# Tuning an antibody against YhcF

The target is YhcF, a GntR-family DNA-binding transcriptional regulator from Ignavigranum ruoffiae, possibly represented here by just one domain. The site is a largely helical, acidic surface with adjoining loops, and the binder is an antibody Fv.

Target sequence: MKFDAQIPIYQQLIHQFKLAFVRGAYQPGASLPSRREIAQQLKINPNTVQKAFKEMEEQALIVTQANVPSQLTTDPERLAQLREEMVGQAVSQFVKEIRAMHISRQEAIEYLNKAEWSESVDDQD

Starting Fv: VH: EVQLVESGGGLVQPGGSLRLSCAASGFFVLSRVIHWVRQAPGKGLEWVAGIYAYKGYTYYADSVKGRFTISADTSKNTAYLQMNSLRAEDTAVYYCARKNYANKGIKIYWGQGTLVTVSS VL: DIQMTQSPSSLSASVGDRVTITCRASQDIRDRLAWYQQKPGKAPKLLISWADRLSSGVPSRFSGSGSGTDFTLTISSLQPEDFATYYCQQWQEIPYTFGQGTKVEIK

The predicted pose of the binder on its target:
């Protein structure tokens, strides 16, 4: 995983977990890797991982109990909202770029209808 | 400007059927969990059913399981509650609702309610 | 299903009184507890979520406490607009069940 120096590492980590949750890399209630494992694998400060986990817990995305690995929420409403938020972020970025080219909403929809859906999404760094 | 609008309530005889609609605007019904909650006259609130259409999950209270069916039509952005084998105790105002997580907890979007009366 | 039991079912109080309503869950729901206010002819209004977090625009005279199975809603100084029916609801797991309600009436 590559980190953008312009964005706090803990925010980038949260974003990657959110993507993993939306794409189903974790089943509801599944255990996440330990904070220590993540810090070692990514070669980052353990406190940064702890901050990311604390924020995800405050957002009700994960549940943490003493002496148990943190787990993805089982709440279908929270997961539904996460998915909607993540899709909304992608759409918002698309609209921002399209409007900068002075392309109308109707033309943008036509481009989306013609787009080849089989292309993989570029990995972000 | 999330809005939910119920319709389809009315008078029906015991054993009859009725279908309620919950038309949504400001969000996609496919993408969220839609709930039905009812309140009998002079009684408290009772959660009835829920649907998360994207995953195909449906949920029912024991009091209605086997008699009610929740569904969604994503092309009309509408959730439905099909109520069969109606009983007098199903008489209530029926609300549809959607929950949202916010910085200070949760927010609930309620419809205005639709009255169902089950009477001979 | 998780059963929610409120106490009392009704109470009479005067403006300025401190009012306390309790809610008990049949099993551990941690802090997944909400309190609603409902006035006749209107949809319920969310007052408190996460057992103790006030919703935006809710007066500070309302407070919630508790975790696990026992929860309390307190109105520190009852106002004329607070005469209503109050419900607790668990959202630990579907089905999201409600308590029976507590009607707060003018003495």
């Amino acid at each position: 995983m590559k980190f953008d120096a312009q964005i706090p590492i803990y925010q980038q980590l949260i974003h990657q977990f959110k993507l993993a949750f939306v794409r189903g890399a974790y089943q509801p209630g599944a255990s996440l890797p330990s904070r220590r494992e993540i810090a070692q694998q990514l070669k980052i400060n353990p406190n940064t991982v702890q901050k990311a986990f604390k924020e995800m817990e405050e957002q009700a995305l994960i549940v943490t109990q003493a002496n148990v690995p943190s787990q993805l929420t089982t709440d279908p409403e929270r997961l539904a909202q996460l998915r909607e938020e993540m899709v909304g972020q992608a759409v918002s970025q698309f609209v921002k770029e399209i409007r900068a080219m002075h392309i109308s909403r109707q033309e943008a929809i036509e481009y989306l209808n013609k787009a080849e859906w089989s292309e993989s999404v570029d990995d972000q760094d | 400007e999330v809005q939910l609008v119920e319709s389809g309530g009315g008078l029906v005889q015991p054993g009859g059927s009725l279908r309620l609609s919950c038309a949504a605007s400001g969000f996609f019904v496919l993408s969220r969990v839609i709930h039905w909650v009812r309140q009998a006259p002079g009684k408290g609130l009772e959660w009835v059913a829920g649907i998360y259409a994207y995953k195909g999950y449906t949920y029912y209270a024991d009091s209605v399981k086997g008699r009610f069916t929740i569904s969604a039509d994503t092309s009309k952005n509408t959730a439905y509650l099909q109520m069969n084998s109606l009983r007098a105790e199903d008489t209530a105002v029926y609300y549809c609702a959607r929950k949202n997580y916010a910085n200070k907890g949760i927010k609930i979007y309620w419809g205005q309610g639709t009255l169902v009366t089950v009477s001979s | 299903d998780i059963q929610m039991t409120q106490s009392p079912s009704s109470l009479s109080a005067s403006v300025g009184d401190r009012v306390t309503i309790t809610c008990r869950a049949s099993q551990d729901i941690r802090d997944r507890l909400a309190w609603y206010q409902q006035k006749p002819g209107k949809a319920p209004k969310l007052l408190i979520s996460w057992a103790d977090r006030l919703s935006s625009g809710v007066p500070s005279r309302f407070s919630g406490s508790g975790s696990g199975t026992d929860f309390t809603l307190t109105i520190s100084s009852l106002q004329p607009e607070d005469f209503a029916t109050y419900y607790c609801q668990q959202w630990q797991e579907i089905p999201y069940t409600f308590g029976q309600g507590t009607k707060v009436e003018i003495k």

Numbering runs sequentially along each chain. Antibody residues are labelled heavy or light; all others belong to the target. Nothing here is measured: every structure and every effect is predicted.

At the start, the heavy CDR loops cover a target stretch from Asp75 to Glu84, while the light chain touches Ala60, Val63 and Asp75. Each mutant is built on, and compared with, the best design so far, called the incumbent.

## Heavy Y101Q/light R30Q

Under heavy Y101Q/light R30Q, predicted affinity goes down. Heavy Tyr101, in CDR-H3, lies against Ala60, Glu77, Arg78 and Gln81 and hydrogen-bonds to Asp75; glutamine retains only Gln81. Light position 30 also lets go of Val63. New contacts from CDR-H1 and CDR-H2 apparently fail to compensate.

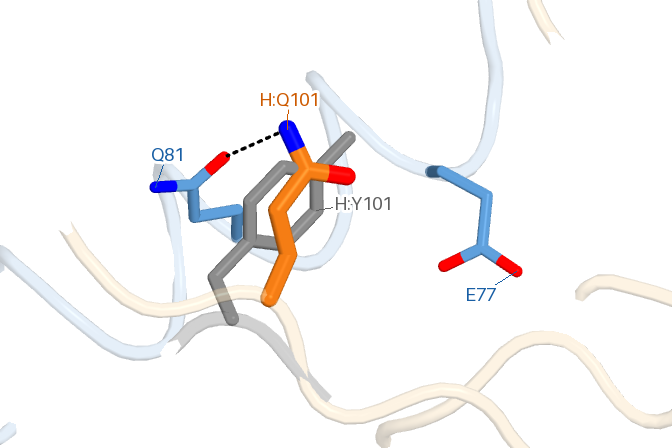
Heavy Y101Q near Glu77 and Gln81, with the old binder overlaid on the new pose, the old side chain gray, the new one orange and target residues blue. These views use one predicted model apiece and draw its polar contacts as dashes; only those that persist from model to model count as bonds in the text.

## Heavy V33F

Once heavy V33F is in the sequence, predicted affinity is higher. In CDR-H1, valine rests on Pro76 and Glu77; phenylalanine keeps both and reaches Ala80, probably burying more nonpolar surface. Light Tyr96 gains a hydrogen bond to Glu77, although heavy Lys99 loses its Asp75 salt bridge and heavy Tyr101 leaves Ala60. This mutant becomes the incumbent.

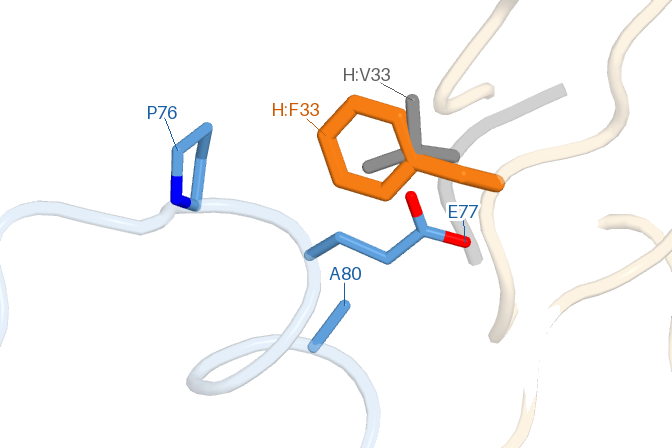
Heavy V33F beside Pro76, Glu77 and Ala80.

## Heavy N103R/light R30D

The affinity computed for heavy N103R/light R30D roughly equals the incumbent's. Heavy Asn103 only grazes Glu58 and Gln59, whereas arginine forms salt bridges with Glu55 and Glu58. Meanwhile, light position 30 loses Val63. A gain and a loss may be cancelling, and neither change is kept.

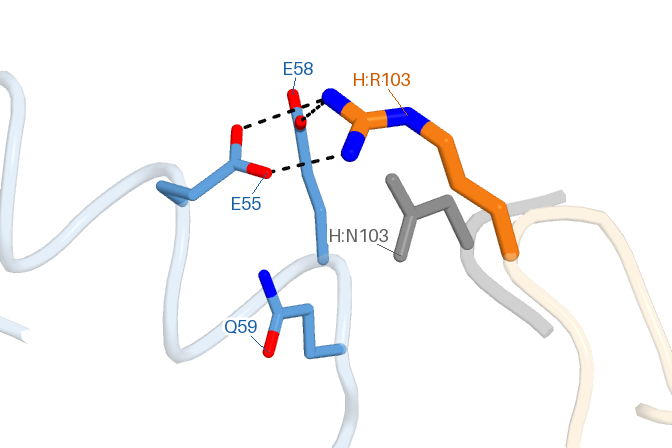
Heavy N103R with Glu55, Glu58 and Gln59.

## Heavy F33N/light R30E

For heavy F33N/light R30E, modelled binding worsens sharply. The mutant has no reliable pose, so its contacts cannot be read. Small, polar asparagine is plausibly a poor substitute for the ring covering Pro76, Glu77 and Ala80, but the arginine against Val63 is replaced too.

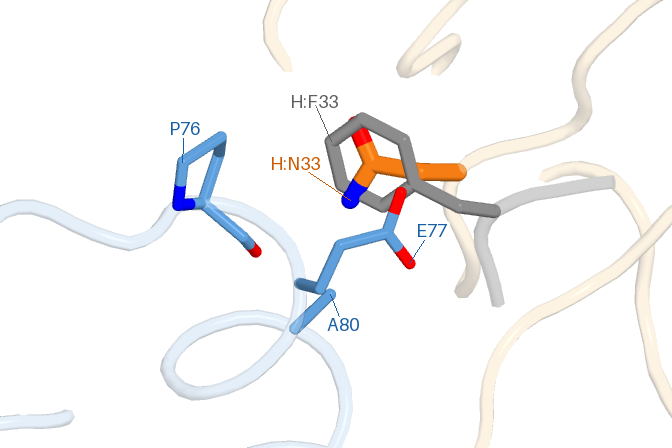
Heavy F33N with Pro76, Glu77 and Ala80.

## Heavy R32Y

Under heavy R32Y, expected affinity falls. Arginine lies along Gln81 and Glu84, hydrogen-bonding to the first and pairing its charge with the second. Tyrosine merely leans on Glu84. Heavy Ser31 picks up a hydrogen bond there, evidently too little to replace the arginine's polar contacts.

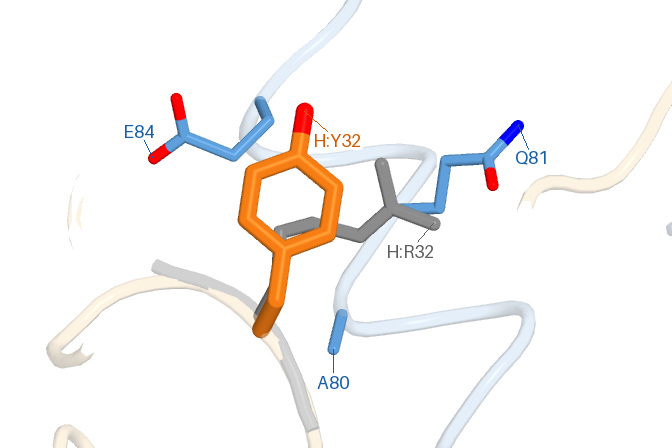
Heavy R32Y near Ala80, Gln81 and Glu84.

## Heavy Y52K/Y101L

With heavy Y52K/Y101L in place, predicted affinity is much lower. No trustworthy pose emerges. Lysine puts a charge where a CDR-H2 ring meets nonpolar Ala80, and leucine lacks the hydroxyl heavy Tyr101 offers Asp75. Either could be responsible.

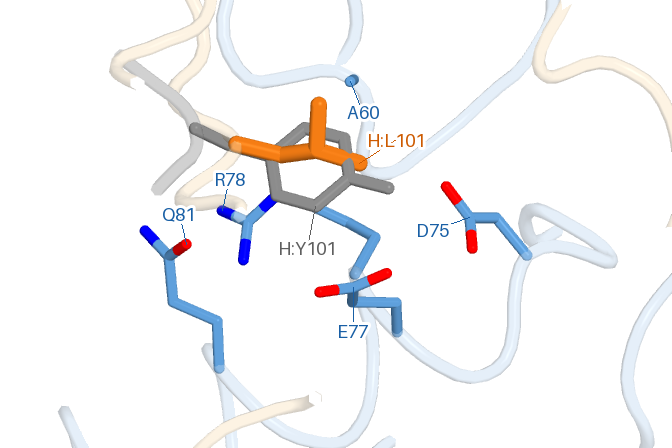
Heavy Y101L, overlaid on the earlier pose, with Asp75, Glu77, Arg78 and Gln81.

## Heavy N100R/light Y96R

The predicted affinity of heavy N100R/light Y96R trails far behind the incumbent's. Heavy position 100 only brushes Gln81 either way. Light position 96, in CDR-L3, trades a hydrogen bond to Glu77 for salt bridges with Asp75 and Glu77, so the contacts do not explain the drop. Crowding positive charges near heavy Lys99 is one possibility.

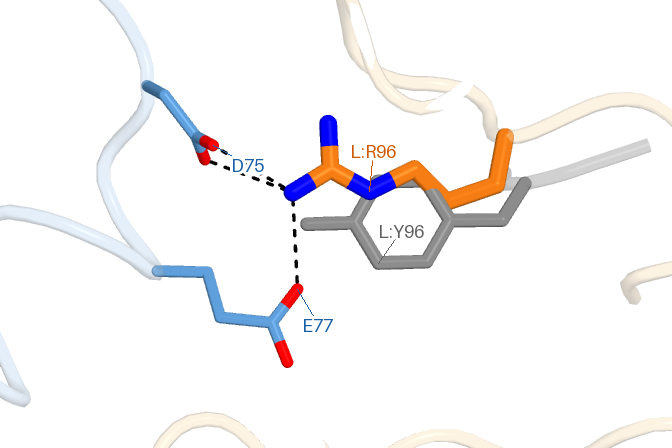
Light Y96R facing Asp75 and Glu77.

## Heavy Y52F/Y101F

Heavy Y52F/Y101F weakens modelled binding. Both rings keep their packing, and heavy position 101 keeps its backbone hydrogen bond to Gln81. The visible loss is the hydrogen bond to Asp75, which suggests that this hydroxyl matters, although the one at heavy position 52 goes with it.

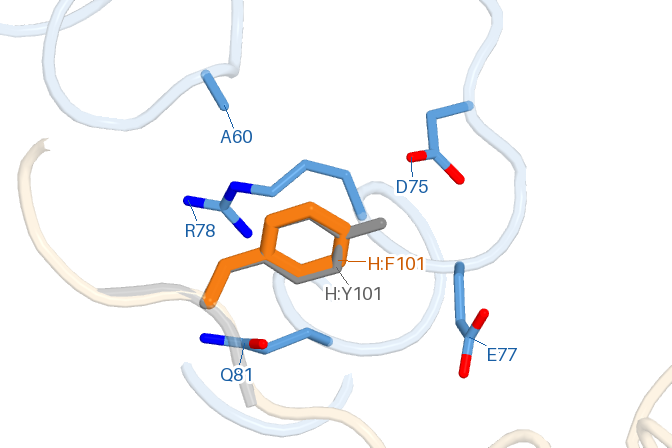
Heavy Y101F among Asp75, Glu77, Arg78 and Gln81.

## Heavy Y52F/N100F

Under heavy Y52F/N100F, computed affinity drops steeply. The pose is now uncertain. Since heavy Y52F still permits packing on Ala80 in the previous mutant, suspicion falls on heavy position 100, where a bulky ring might disturb CDR-H3 despite the asparagine's minimal contact with Gln81.

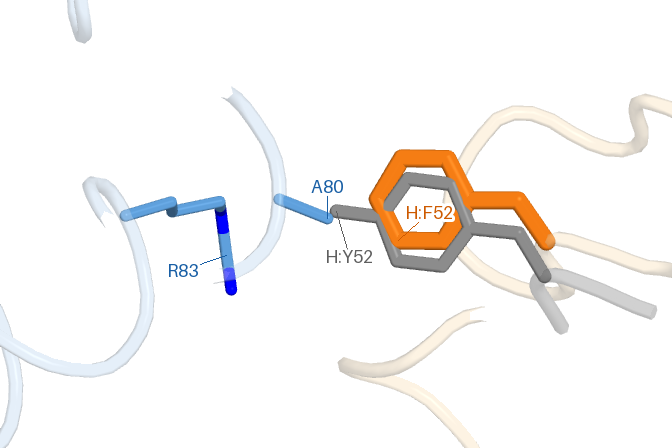
Heavy Y52F near Ala80 and Arg83.

## Heavy F33Y/Y101H

Once heavy F33Y/Y101H is introduced, expected affinity is lower. Tyrosine at heavy position 33 keeps the phenylalanine's partners. Histidine holds Arg78 and the backbone bond to Gln81, but loses the Asp75 hydrogen bond and the packing on Glu77 and Gln81. The smaller ring is the likelier cause, even with heavy Lys99 regaining Asp75.

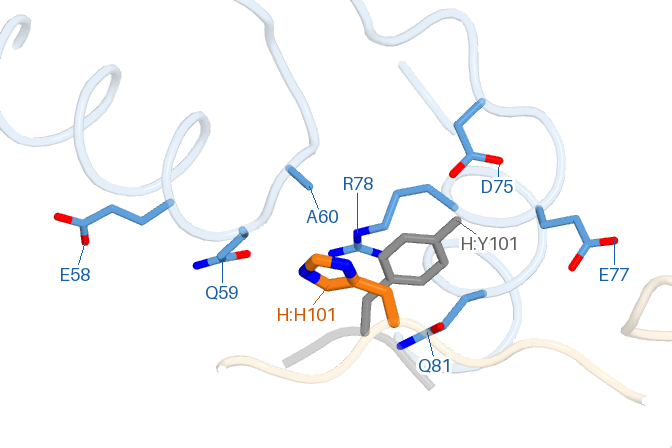
Heavy Y101H with Asp75, Glu77, Arg78 and Gln81.

## Heavy S31Q/Y101D

The affinity modelled for heavy S31Q/Y101D falls far short of the incumbent's. No dependable pose is found. Aspartate would replace a ring with a negative charge beside Asp75 and Glu77, inviting repulsion. Enlarging heavy Ser31, which touches Glu84, may also contribute.

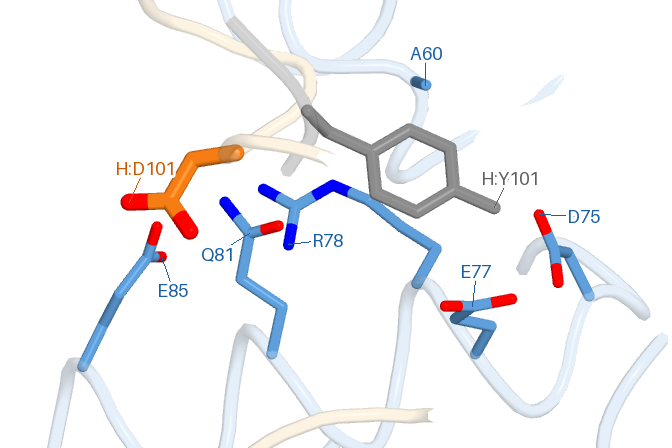
Heavy Y101D, overlaid on the earlier pose, with Asp75, Glu77, Arg78 and Gln81.

## Heavy R32Y/F33V

For heavy R32Y/F33V, predicted binding worsens greatly. The placement on the target becomes unreliable. Each substitution is unfavorable on its own, and together they presumably strip CDR-H1 of both its Glu84 salt bridge and its reach to Ala80.

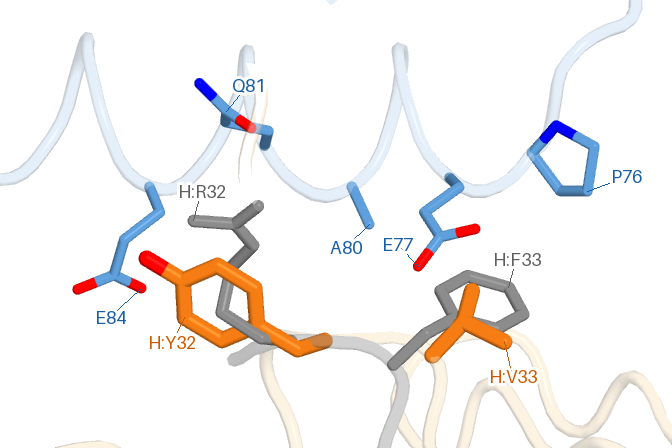
Heavy R32Y/F33V with Pro76, Glu77, Ala80, Gln81 and Glu84.

## Heavy K99N

Under heavy K99N, predicted affinity plunges. This single change leaves no convincing pose. Lysine, at the base of CDR-H3, lies against Glu77 in an acidic patch, and asparagine probably lacks both the length and the charge to serve there.

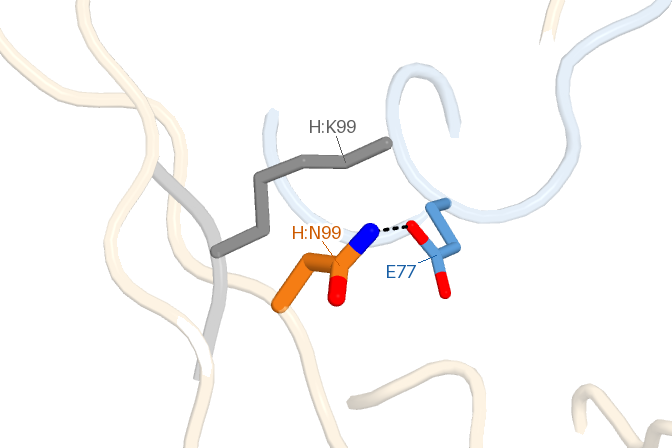
Heavy K99N beside Glu77.

## Heavy N103R/light R32Y

With heavy N103R/light R32Y in the sequence, computed affinity is higher. The new arginine forms a salt bridge with Glu55, while light position 32 shifts from grazing Ala60 to grazing Thr73 and Asp75. The salt bridge is an appealing explanation, but heavy N103R only ties when paired with light R30D, and neither change is tested alone. Both enter the incumbent.

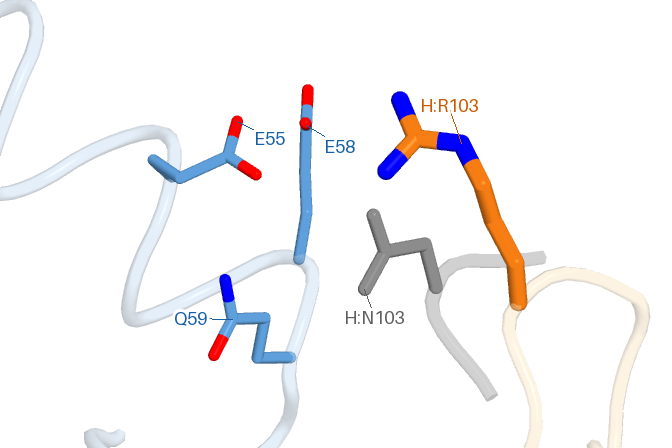
Heavy N103R with Glu55, Glu58 and Gln59.

## Heavy L30R/A102L

The affinity predicted for heavy L30R/A102L exceeds the incumbent's. Heavy position 30 has no stable target contact before or after, and heavy Leu102 only skims Glu58. However, heavy Lys104 now engages Glu58 through packing, a salt bridge and a backbone-to-backbone hydrogen bond, while light Tyr96 loses packing on Glu77. The benefit may be indirect, through a repositioned CDR-H3. Both changes are carried forward.

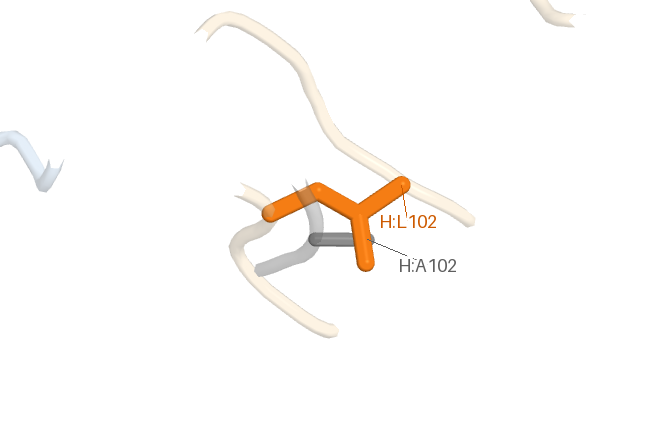
Heavy A102L, with no target residue close enough to draw.

## Heavy F28L/K104G

For heavy F28L/K104G, modelled binding holds about steady. Heavy position 28 stays at the fringe of Glu84. Glycine keeps the backbone bond to Glu58 but gives up the lysine's packing and salt bridge. Heavy Arg103 also releases Glu58, while light Arg53 pairs with it, perhaps compensating. The incumbent stays.

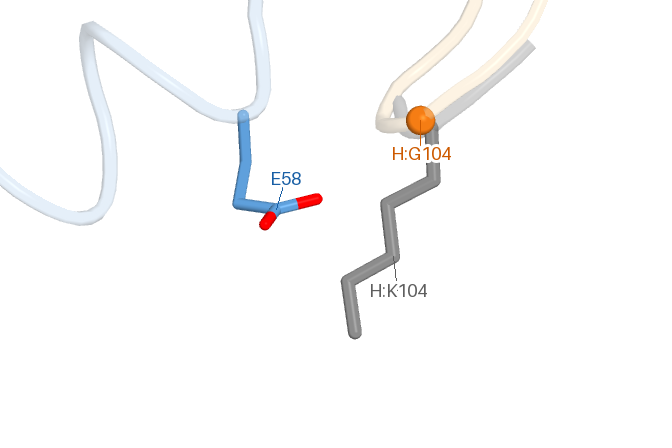
Heavy K104G next to Glu58.

## The resulting design

The best design carries heavy L30R/V33F/A102L/N103R and light R32Y. It has a confidently modelled interface and is predicted to bind far better than the start.

Final Fv: VH: EVQLVESGGGLVQPGGSLRLSCAASGFFVRSRFIHWVRQAPGKGLEWVAGIYAYKGYTYYADSVKGRFTISADTSKNTAYLQMNSLRAEDTAVYYCARKNYLRKGIKIYWGQGTLVTVSS VL: DIQMTQSPSSLSASVGDRVTITCRASQDIRDYLAWYQQKPGKAPKLLISWADRLSSGVPSRFSGSGSGTDFTLTISSLQPEDFATYYCQQWQEIPYTFGQGTKVEIK

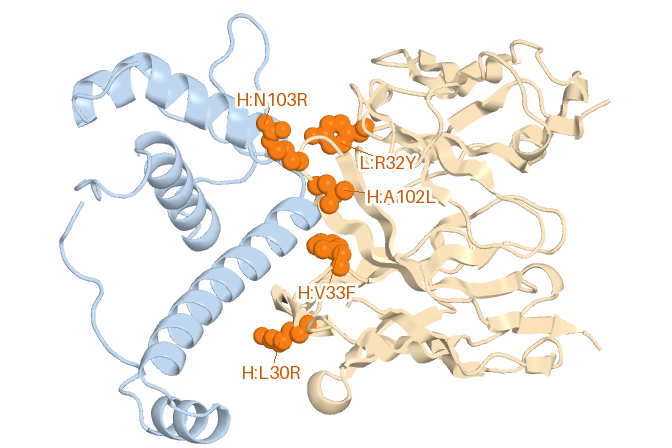
The final complex, with the target pale blue, the binder pale orange and side chains that differ from the start as orange spheres.

## What this target wants

The predictions favor aromatic packing surrounded by well-placed positive charges. Heavy position 33 does best with phenylalanine across Pro76, Glu77 and Ala80. Heavy position 101 favors tyrosine, whose ring meets Glu77, Arg78 and Gln81 while its hydroxyl can reach Asp75; every mutant replacing it fares worse, though each carries a second change.

Single changes support keeping heavy Arg32 against Gln81 and Glu84, and heavy Lys99 against Glu77. Heavy His35 and light Tyr96 add hydrogen bonds to Glu77, while heavy Tyr52, heavy Tyr54 and light Trp50 cover Ala80, Arg83 and Ala60, respectively. Heavy Arg103 and heavy Lys104 extend the interface to Glu55 and Glu58, although the lysine's side chain appears replaceable.

The predictions argue against shrinking the rings at heavy positions 33 and 101 or removing the charges at heavy positions 32 and 99. More tentatively, they disfavor bulk at heavy position 100 and arginine at light position 96. Even on this acidic surface, extra salt bridges do not guarantee better predicted binding.